Q: What surface of the target does this binder cover?

A: It covers a mostly helical patch on coenzyme F420 hydrogenase subunit delta, where hydrophobic side chains lie among charged and polar ones. The structures are computed, and every change in binding described here is a prediction rather than a measurement.

Q: The target sequence is: MEYVPDYYNKDLLILGVGNPLFGDDGFGPAVAEELSCRGRVPSFSAVLDVGTGVREILFDLIISPKRPKEIVIVDALDCGREPGEVFKVRVDEVPSLKSHDFSLHLAPSLNLLQELRDNSGVRVTILAAQPEIIPEIVTAGLSEPIRKAVKETADYIEASFFKRI

The starting design, a 91-residue minibinder, is: GMAEFRRRYAVLREMFWQMMESPNPAAQIVPLASELLRESRALLKEMREGGASNALQIKLEFLITAAEKIHGRNEEKDREYRANGGKDPSQ

Predicted structure:
Amino acid sequence: MEYVPDYYNKDLLILGVGNPLFGDDGFGPAVAEELSCRGRVPSFSAVLDVGTGVREILFDLIISPKRPKEIVIVDALDCGREPGEVFKVRVDEVPSLKSHDFSLHLAPSLNLLQELRDNSGVRVTILAAQPEIIPEIVTAGLSEPIRKAVKETADYIEASFFKRI
Amino acid sequence: GMAEFRRRYAVLREMFWQMMESPNPAAQIVPLASELLRESRALLKEMREGGASNALQIKLEFLITAAEKIHGRNEEKDREYRANGGKDPSQ
């Protein structure tokens, strides 16, 4: 039991990725908190603030006998878009973000994401928001565009993923 | 002890991850997976003899099962590559 977390028995995991101590890098954790605070997470799903530890979660999913059918990774990614824009990223597109200054959380995990998608039967969706600023020093707090993006992303997750019963 | 078993398990997890980190051809993956499996099986034997917790033994068993799948998958790809005169059969 302690070797497989109970939430891996869920059909859907929402993984909020990032470090809230560094400005808009807190986007993923903020979406996770928003969904949890709304109190409408369906019984088939779990919402997790994984912080900067996404690699360990993905690796555990690969070796686990129990896996969700789908994971949704929520992260701030600099793709040259308007601050606060919410968009999907394909796993294949992650390598083309070669400067991973904002994507440090996912770049080390790319091959794990591909293994989950291709050989472990897990659908992988990456929901991203374009940050306005991610400071180089500890500076907590989301920019206004990203605070708006948190609510938009939570709305999107409820409409697109939580209604899959 | 348990601390040493946990540390050695973490090394094998890192080896697994490094095997997956870069795009490697099947011919390179096969020996990496074989070495990972050999070391993992040896550690599992030591864990069982040394009384490591059941949870840690099960985690290592899961890692071995995953590595076995990767080994078999890439052994088949390598065999197909050699049968196709050194050309990738998927192309």

What happens with M20→H in the binder's first helix and R73→L in its third?

A: The pair is predicted to impair binding. In the starting design, M20 lies against target E115 and makes a backbone hydrogen bond to N111, while R73 forms a salt bridge with E115 and rests on target N119. Leucine cannot keep that charge pairing, but the mutant has no reliable pose, and neither mutation can be blamed alone.

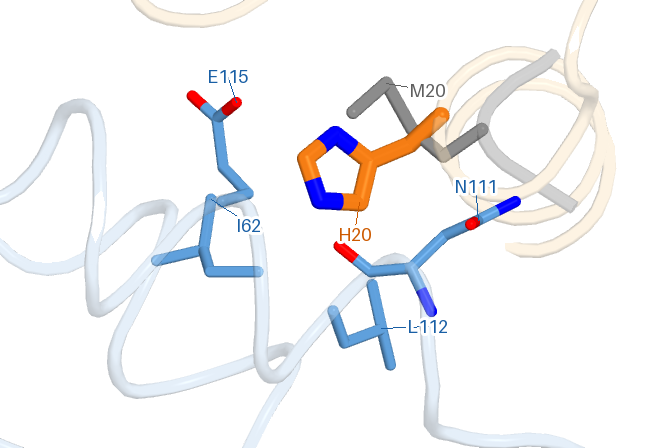
M20→H is laid onto the earlier design's pose near target I62, N111, L112 and E115, with the old side chain gray, the new one orange and target residues blue. In every panel, a dashed line is a polar contact in that particular model; the description keeps to bonds found in a majority of the models.

Q: And P23→N, in the loop after the first helix?

A: Predicted affinity is essentially unchanged. Proline only grazes target N111, and asparagine finds no lasting contact in this mutant. The starting design stays in place.

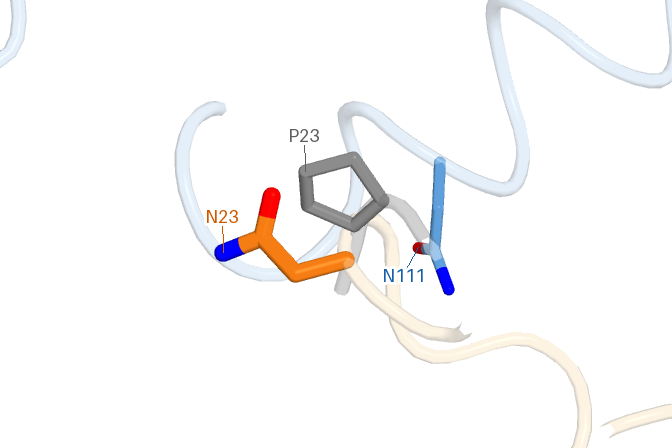
Binder P23→N is shown beside target N111.

Q: What about E14→G with S22→V, both in the first helix?

A: Predicted binding stays about level. E14 only brushes target R55, and glycine holds no steady contact, while serine and valine at 22 both just reach target N111. Little changes at the interface, and neither mutation is kept.

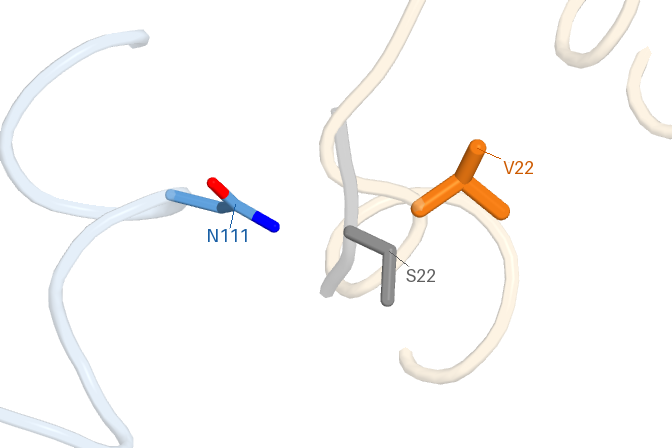
Binder S22→V is shown with target N111.

Q: How does M20→K fare alongside F62→L in the third helix?

A: Predicted affinity falls, so both are dropped. F62 normally sits against P65 in a target loop, and leucine offers less surface there. Lysine brings a charge to position 20, which may be unwelcome even near target E115. Either could matter, but the mutant cannot be placed with confidence.

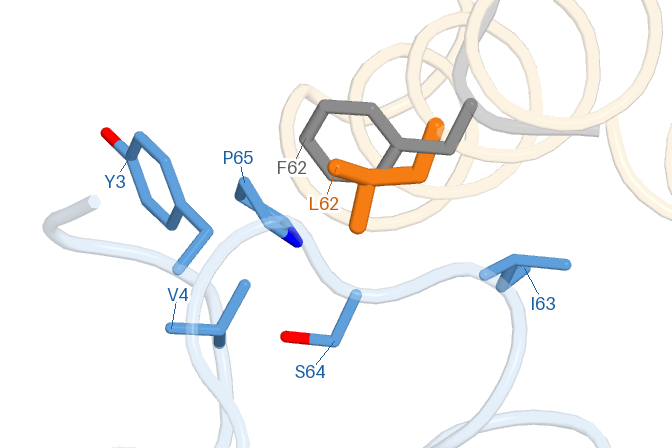
Binder F62→L is shown among target Y3, V4, I63, S64 and P65.

Q: What does R73→F do by itself?

A: It is predicted to impair binding severely. No dependable pose emerges, but a rigid, neutral ring cannot replace arginine's salt bridge to target E115, and that loss is a likely cause.

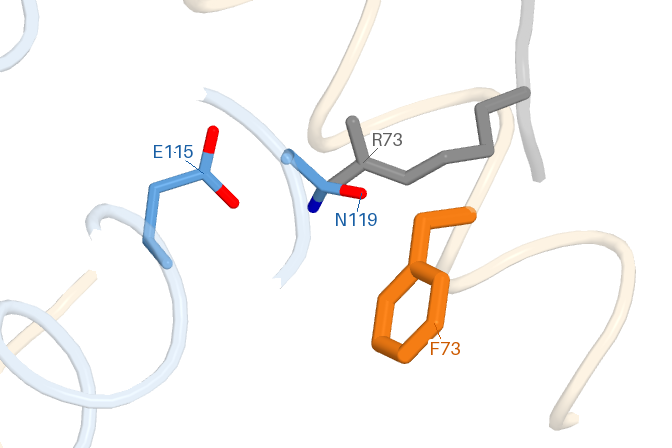
Binder R73→F is shown with target E115 and N119.

Q: And R73→M?

A: Predicted affinity falls here too, though less steeply. Methionine is long and flexible, so it might mimic some of arginine's packing on target N119 while lacking the charge for E115. That is an inference, since its placement is uncertain. R73 stays.

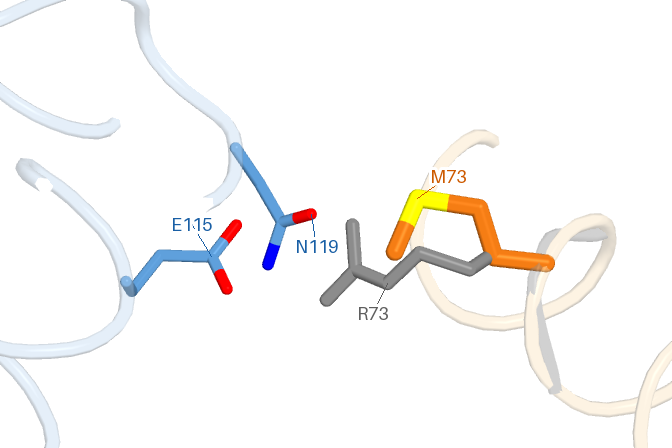
R73→M is laid onto the earlier design's pose beside target E115 and N119.

Q: What comes of L63→K, also in the third helix?

A: Predicted affinity falls sharply, and leucine is retained. Binder L63 has no steady target contact at this stage and the mutant has no trustworthy pose, so contacts do not explain the result. Perhaps a charge is poorly tolerated near target F59 and I63, or it disturbs the packing of the binder's own helices.

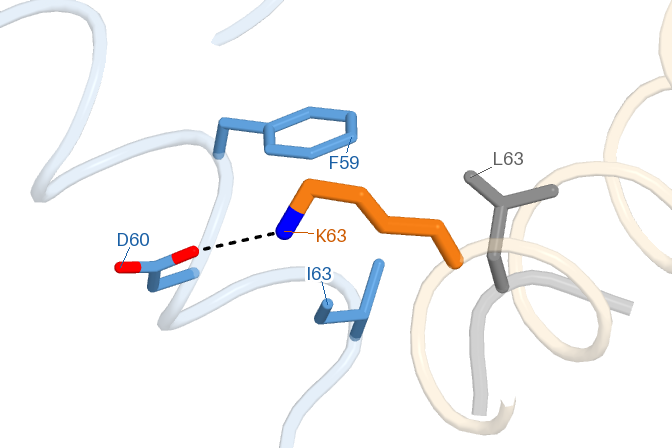
Binder L63→K is shown near target F59, D60 and I63.

Q: What about F62→Y?

A: This mutation is predicted to improve binding, and the mutant becomes the best design so far. Tyrosine keeps the ring against target P65 and also reaches target I63. Elsewhere, binder F16 gains contact with target I62, and binder L63 with target F59. Binder R13 loses its salt bridge to target D60, but binder K69 no longer sits near the like-charged target R67. The binder seems to settle into fuller hydrophobic packing with less repulsion.

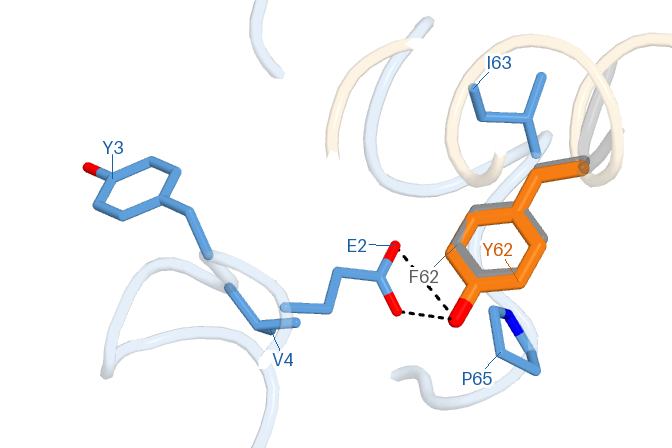
Binder F62→Y is shown among target E2, Y3, V4, I63 and P65.

Q: From that design, what does Y62→K do?

A: It is predicted to impair binding, so Y62 stays. Lysine still touches target I63 and P65, so the contact partners alone do not account for the drop. A flexible, charged chain probably covers those nonpolar residues less well than a flat ring.

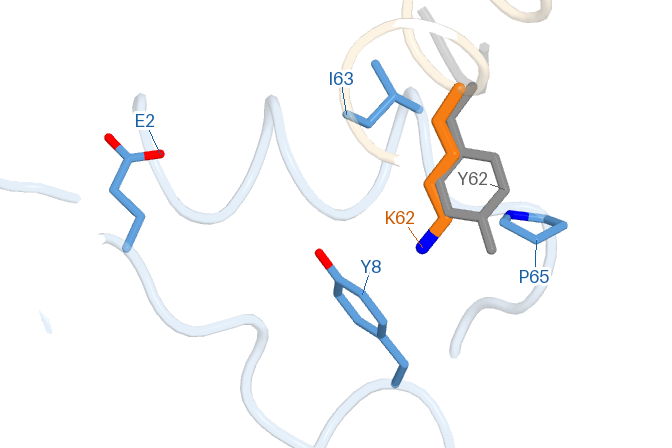
Binder Y62→K is shown with target E2, Y8, I63 and P65.

Q: How about R13→H together with F16→L, in the first helix?

A: Predicted affinity falls a long way, and neither is kept. R13 pairs with target E56 and leans on F59, while binder F16 covers target F59 and I62. Histidine is shorter and mostly neutral, and leucine lacks the ring, so both could loosen the hold around F59. The mutant has no convincing pose, and the two effects cannot be separated.

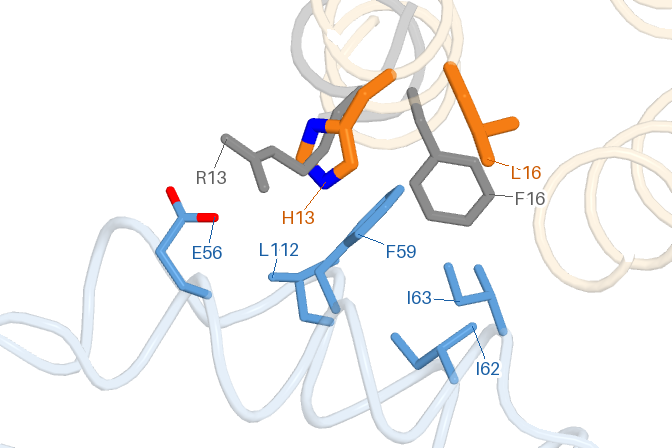
Binder R13→H and F16→L are shown with target E56, F59, I62, I63 and L112.

Q: And F16→Y alone?

A: It too is predicted to impair binding greatly, and F16 remains. The ring still meets target F59 but trades I62 for L112. The added hydroxyl plausibly fits badly among these hydrophobic side chains and displaces the ring. The substitution favored at binder position 62 thus has the opposite predicted effect here.

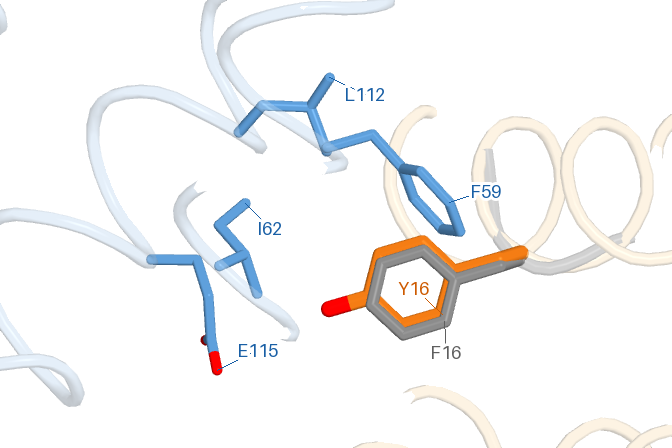
Binder F16→Y is shown with target F59, I62, L112 and E115.

Q: What is the result of R73→N?

A: A large fall in predicted affinity rules it out. The bound arrangement is uncertain, but asparagine is uncharged and probably too short to engage target E115 and N119 as arginine does. Polarity alone appears insufficient.

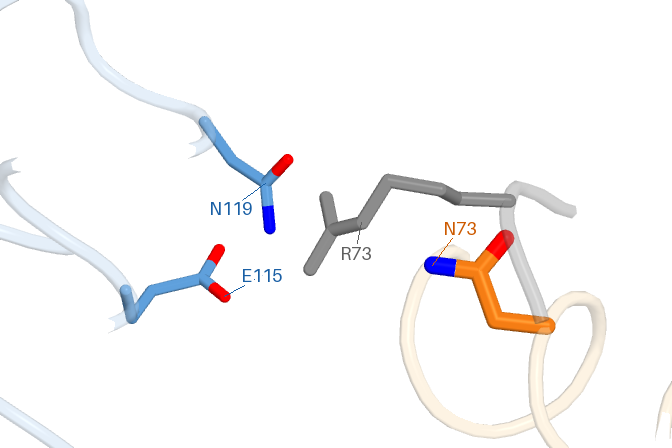
Binder R73→N is shown beside target E115 and N119.

Q: What happens with L63→I on the binder?

A: Predicted affinity falls steeply, so L63 is kept. In the best design so far, this leucine rests on target F59, whereas isoleucine meets target I63 instead. Binder F16 also picks up target I63, and R13 regains its salt bridge to target D60, but M20 loses target L112 and K69 again approaches target R67. Isoleucine branches closer to the backbone, which may shift how the whole binder sits.

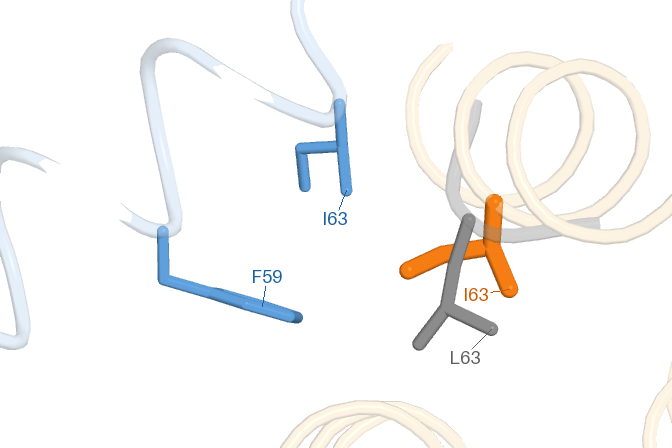
Binder L63→I is shown with the target's F59 and I63.

Q: And W17→M, in the first helix?

A: Predicted affinity rises, making this the best design so far. Tryptophan contacts target R55, E56, F59 and L112, and methionine keeps only R55 and F59. Its neighbors gain, however: E14 forms a salt bridge with target R55, E21 lies against that same arginine, and F16 reaches target I63, although M20 loses its backbone hydrogen bond to target N111. A slimmer, flexible side chain may let the rest of the helix fit more closely.

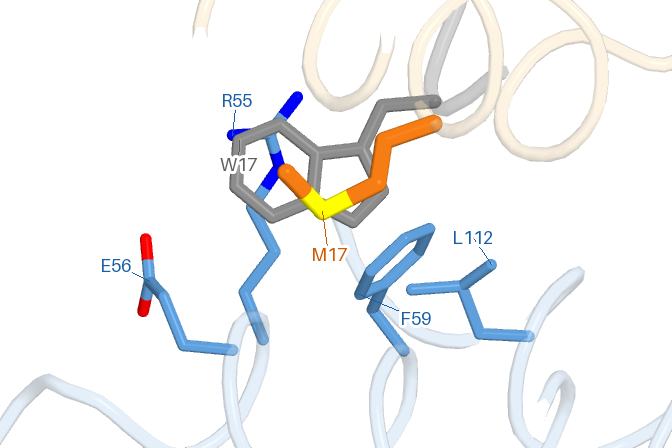
Binder W17→M is shown with target R55, E56, F59 and L112.

Q: What about E21→W in the first helix, combined with Y62→F?

A: Together they are predicted to impair binding badly, and both are discarded. E21 has a salt bridge with target R55 and nestles against R55 and L112. Tryptophan exchanges these for target P108, keeping the backbone hydrogen bond to N111. F62 still touches target I63 and P65, while F16 loses target I63 and M20 recovers its bond to N111. The lost salt bridge is a reasonable suspect, but Y62→F also undoes an earlier gain, so both may contribute.

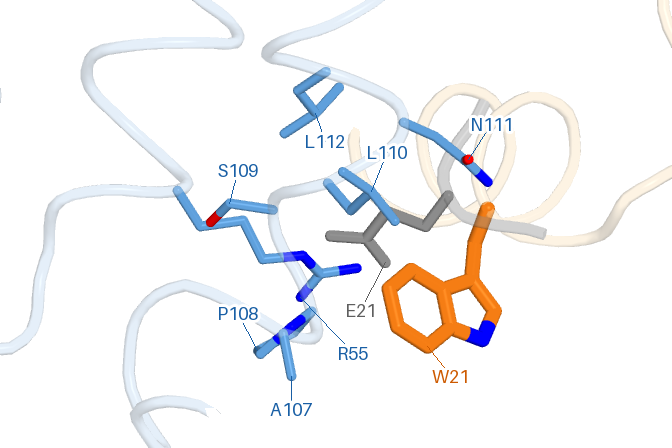
Binder E21→W is shown near target R55, P108, N111 and L112.

Q: How does M20→L do with P23→N?

A: The pair is predicted to improve binding and is carried forward in the best design so far. Like methionine, leucine lies against target L112 and E115, and it also restores the backbone hydrogen bond to N111. N23 hydrogen bonds to N111 as well, where proline hardly reached it. P23→N alone made little difference earlier, but that was in another background and without this bond, so neither mutation can take sole credit.

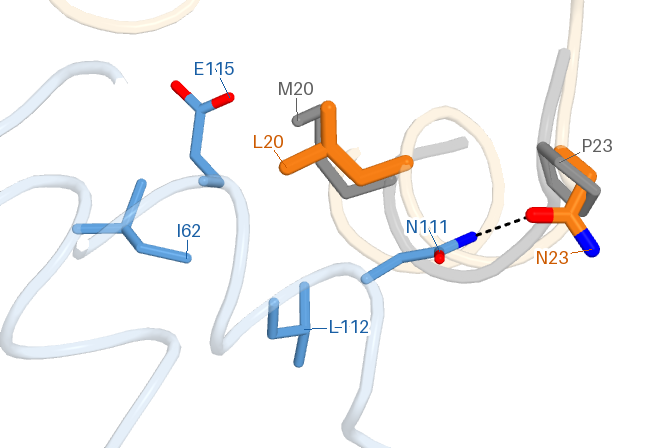
Binder M20→L and P23→N are shown with target I62, N111, L112 and E115.

Q: What does I58→K do in the third helix?

A: Predicted affinity holds about steady, and the mutation is not adopted. I58 touches target Y3 in the starting design, but by this stage neither isoleucine nor lysine keeps a stable contact, which suggests a position at the edge of the interface.

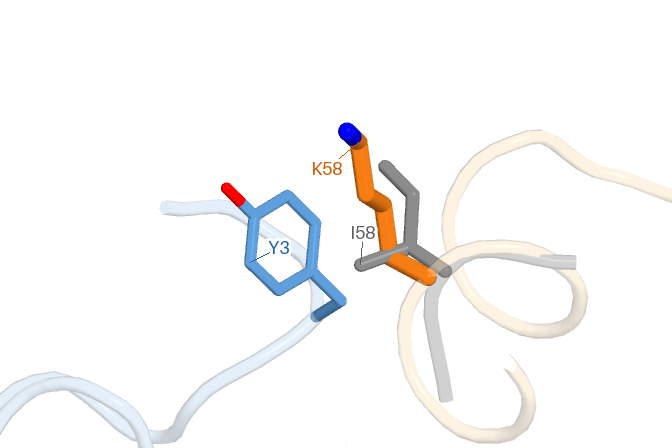
Binder I58→K is shown near target Y3.

Q: Which design ranks highest overall?

A: The one carrying W17→M, M20→L, P23→N and F62→Y. Its predicted binding is far better than the starting design's, and its interface is modelled with confidence.

Its sequence is: GMAEFRRRYAVLREMFMQMLESNNPAAQIVPLASELLRESRALLKEMREGGASNALQIKLEYLITAAEKIHGRNEEKDREYRANGGKDPSQ

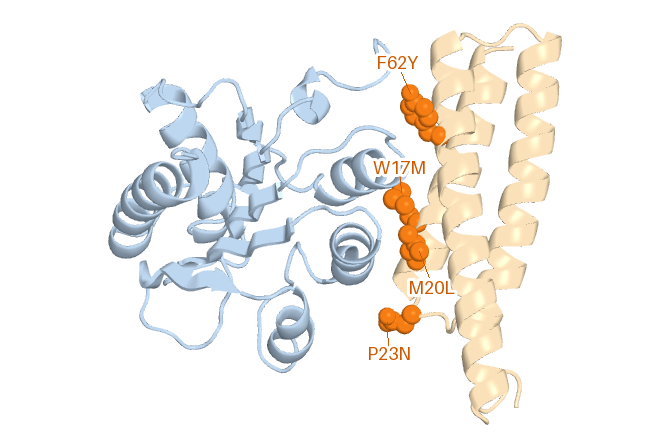
The whole final complex is shown with the target pale blue, the binder pale orange and the side chains that differ from the start as orange spheres.

Q: So what does this target want from a binder?

A: The predictions favor closely fitted side chains over target F59, I62, I63, P65 and L112. On the binder's first helix, that means phenylalanine at 16, methionine over tryptophan at 17, and leucine at 20, accompanied by asparagine at loop position 23 to hydrogen bond with target N111. On the third helix, it means tyrosine at 62 and leucine at 63, with A66 also resting on target I63.

Around that patch, the predictions favor complementary charges: binder R73 for target E115, R13 for target E56, and E21 and E14 for target R55. The case for R73 is clearest, because the others change only in paired mutants, and losing E14 makes little difference before its salt bridge forms.

They disfavor removing the charge at 73, putting lysine at 62 or 63, adding a hydroxyl at 16, and branching near the backbone at 63. Against this hydrophobic surface, even a conservative substitution can carry a large predicted cost.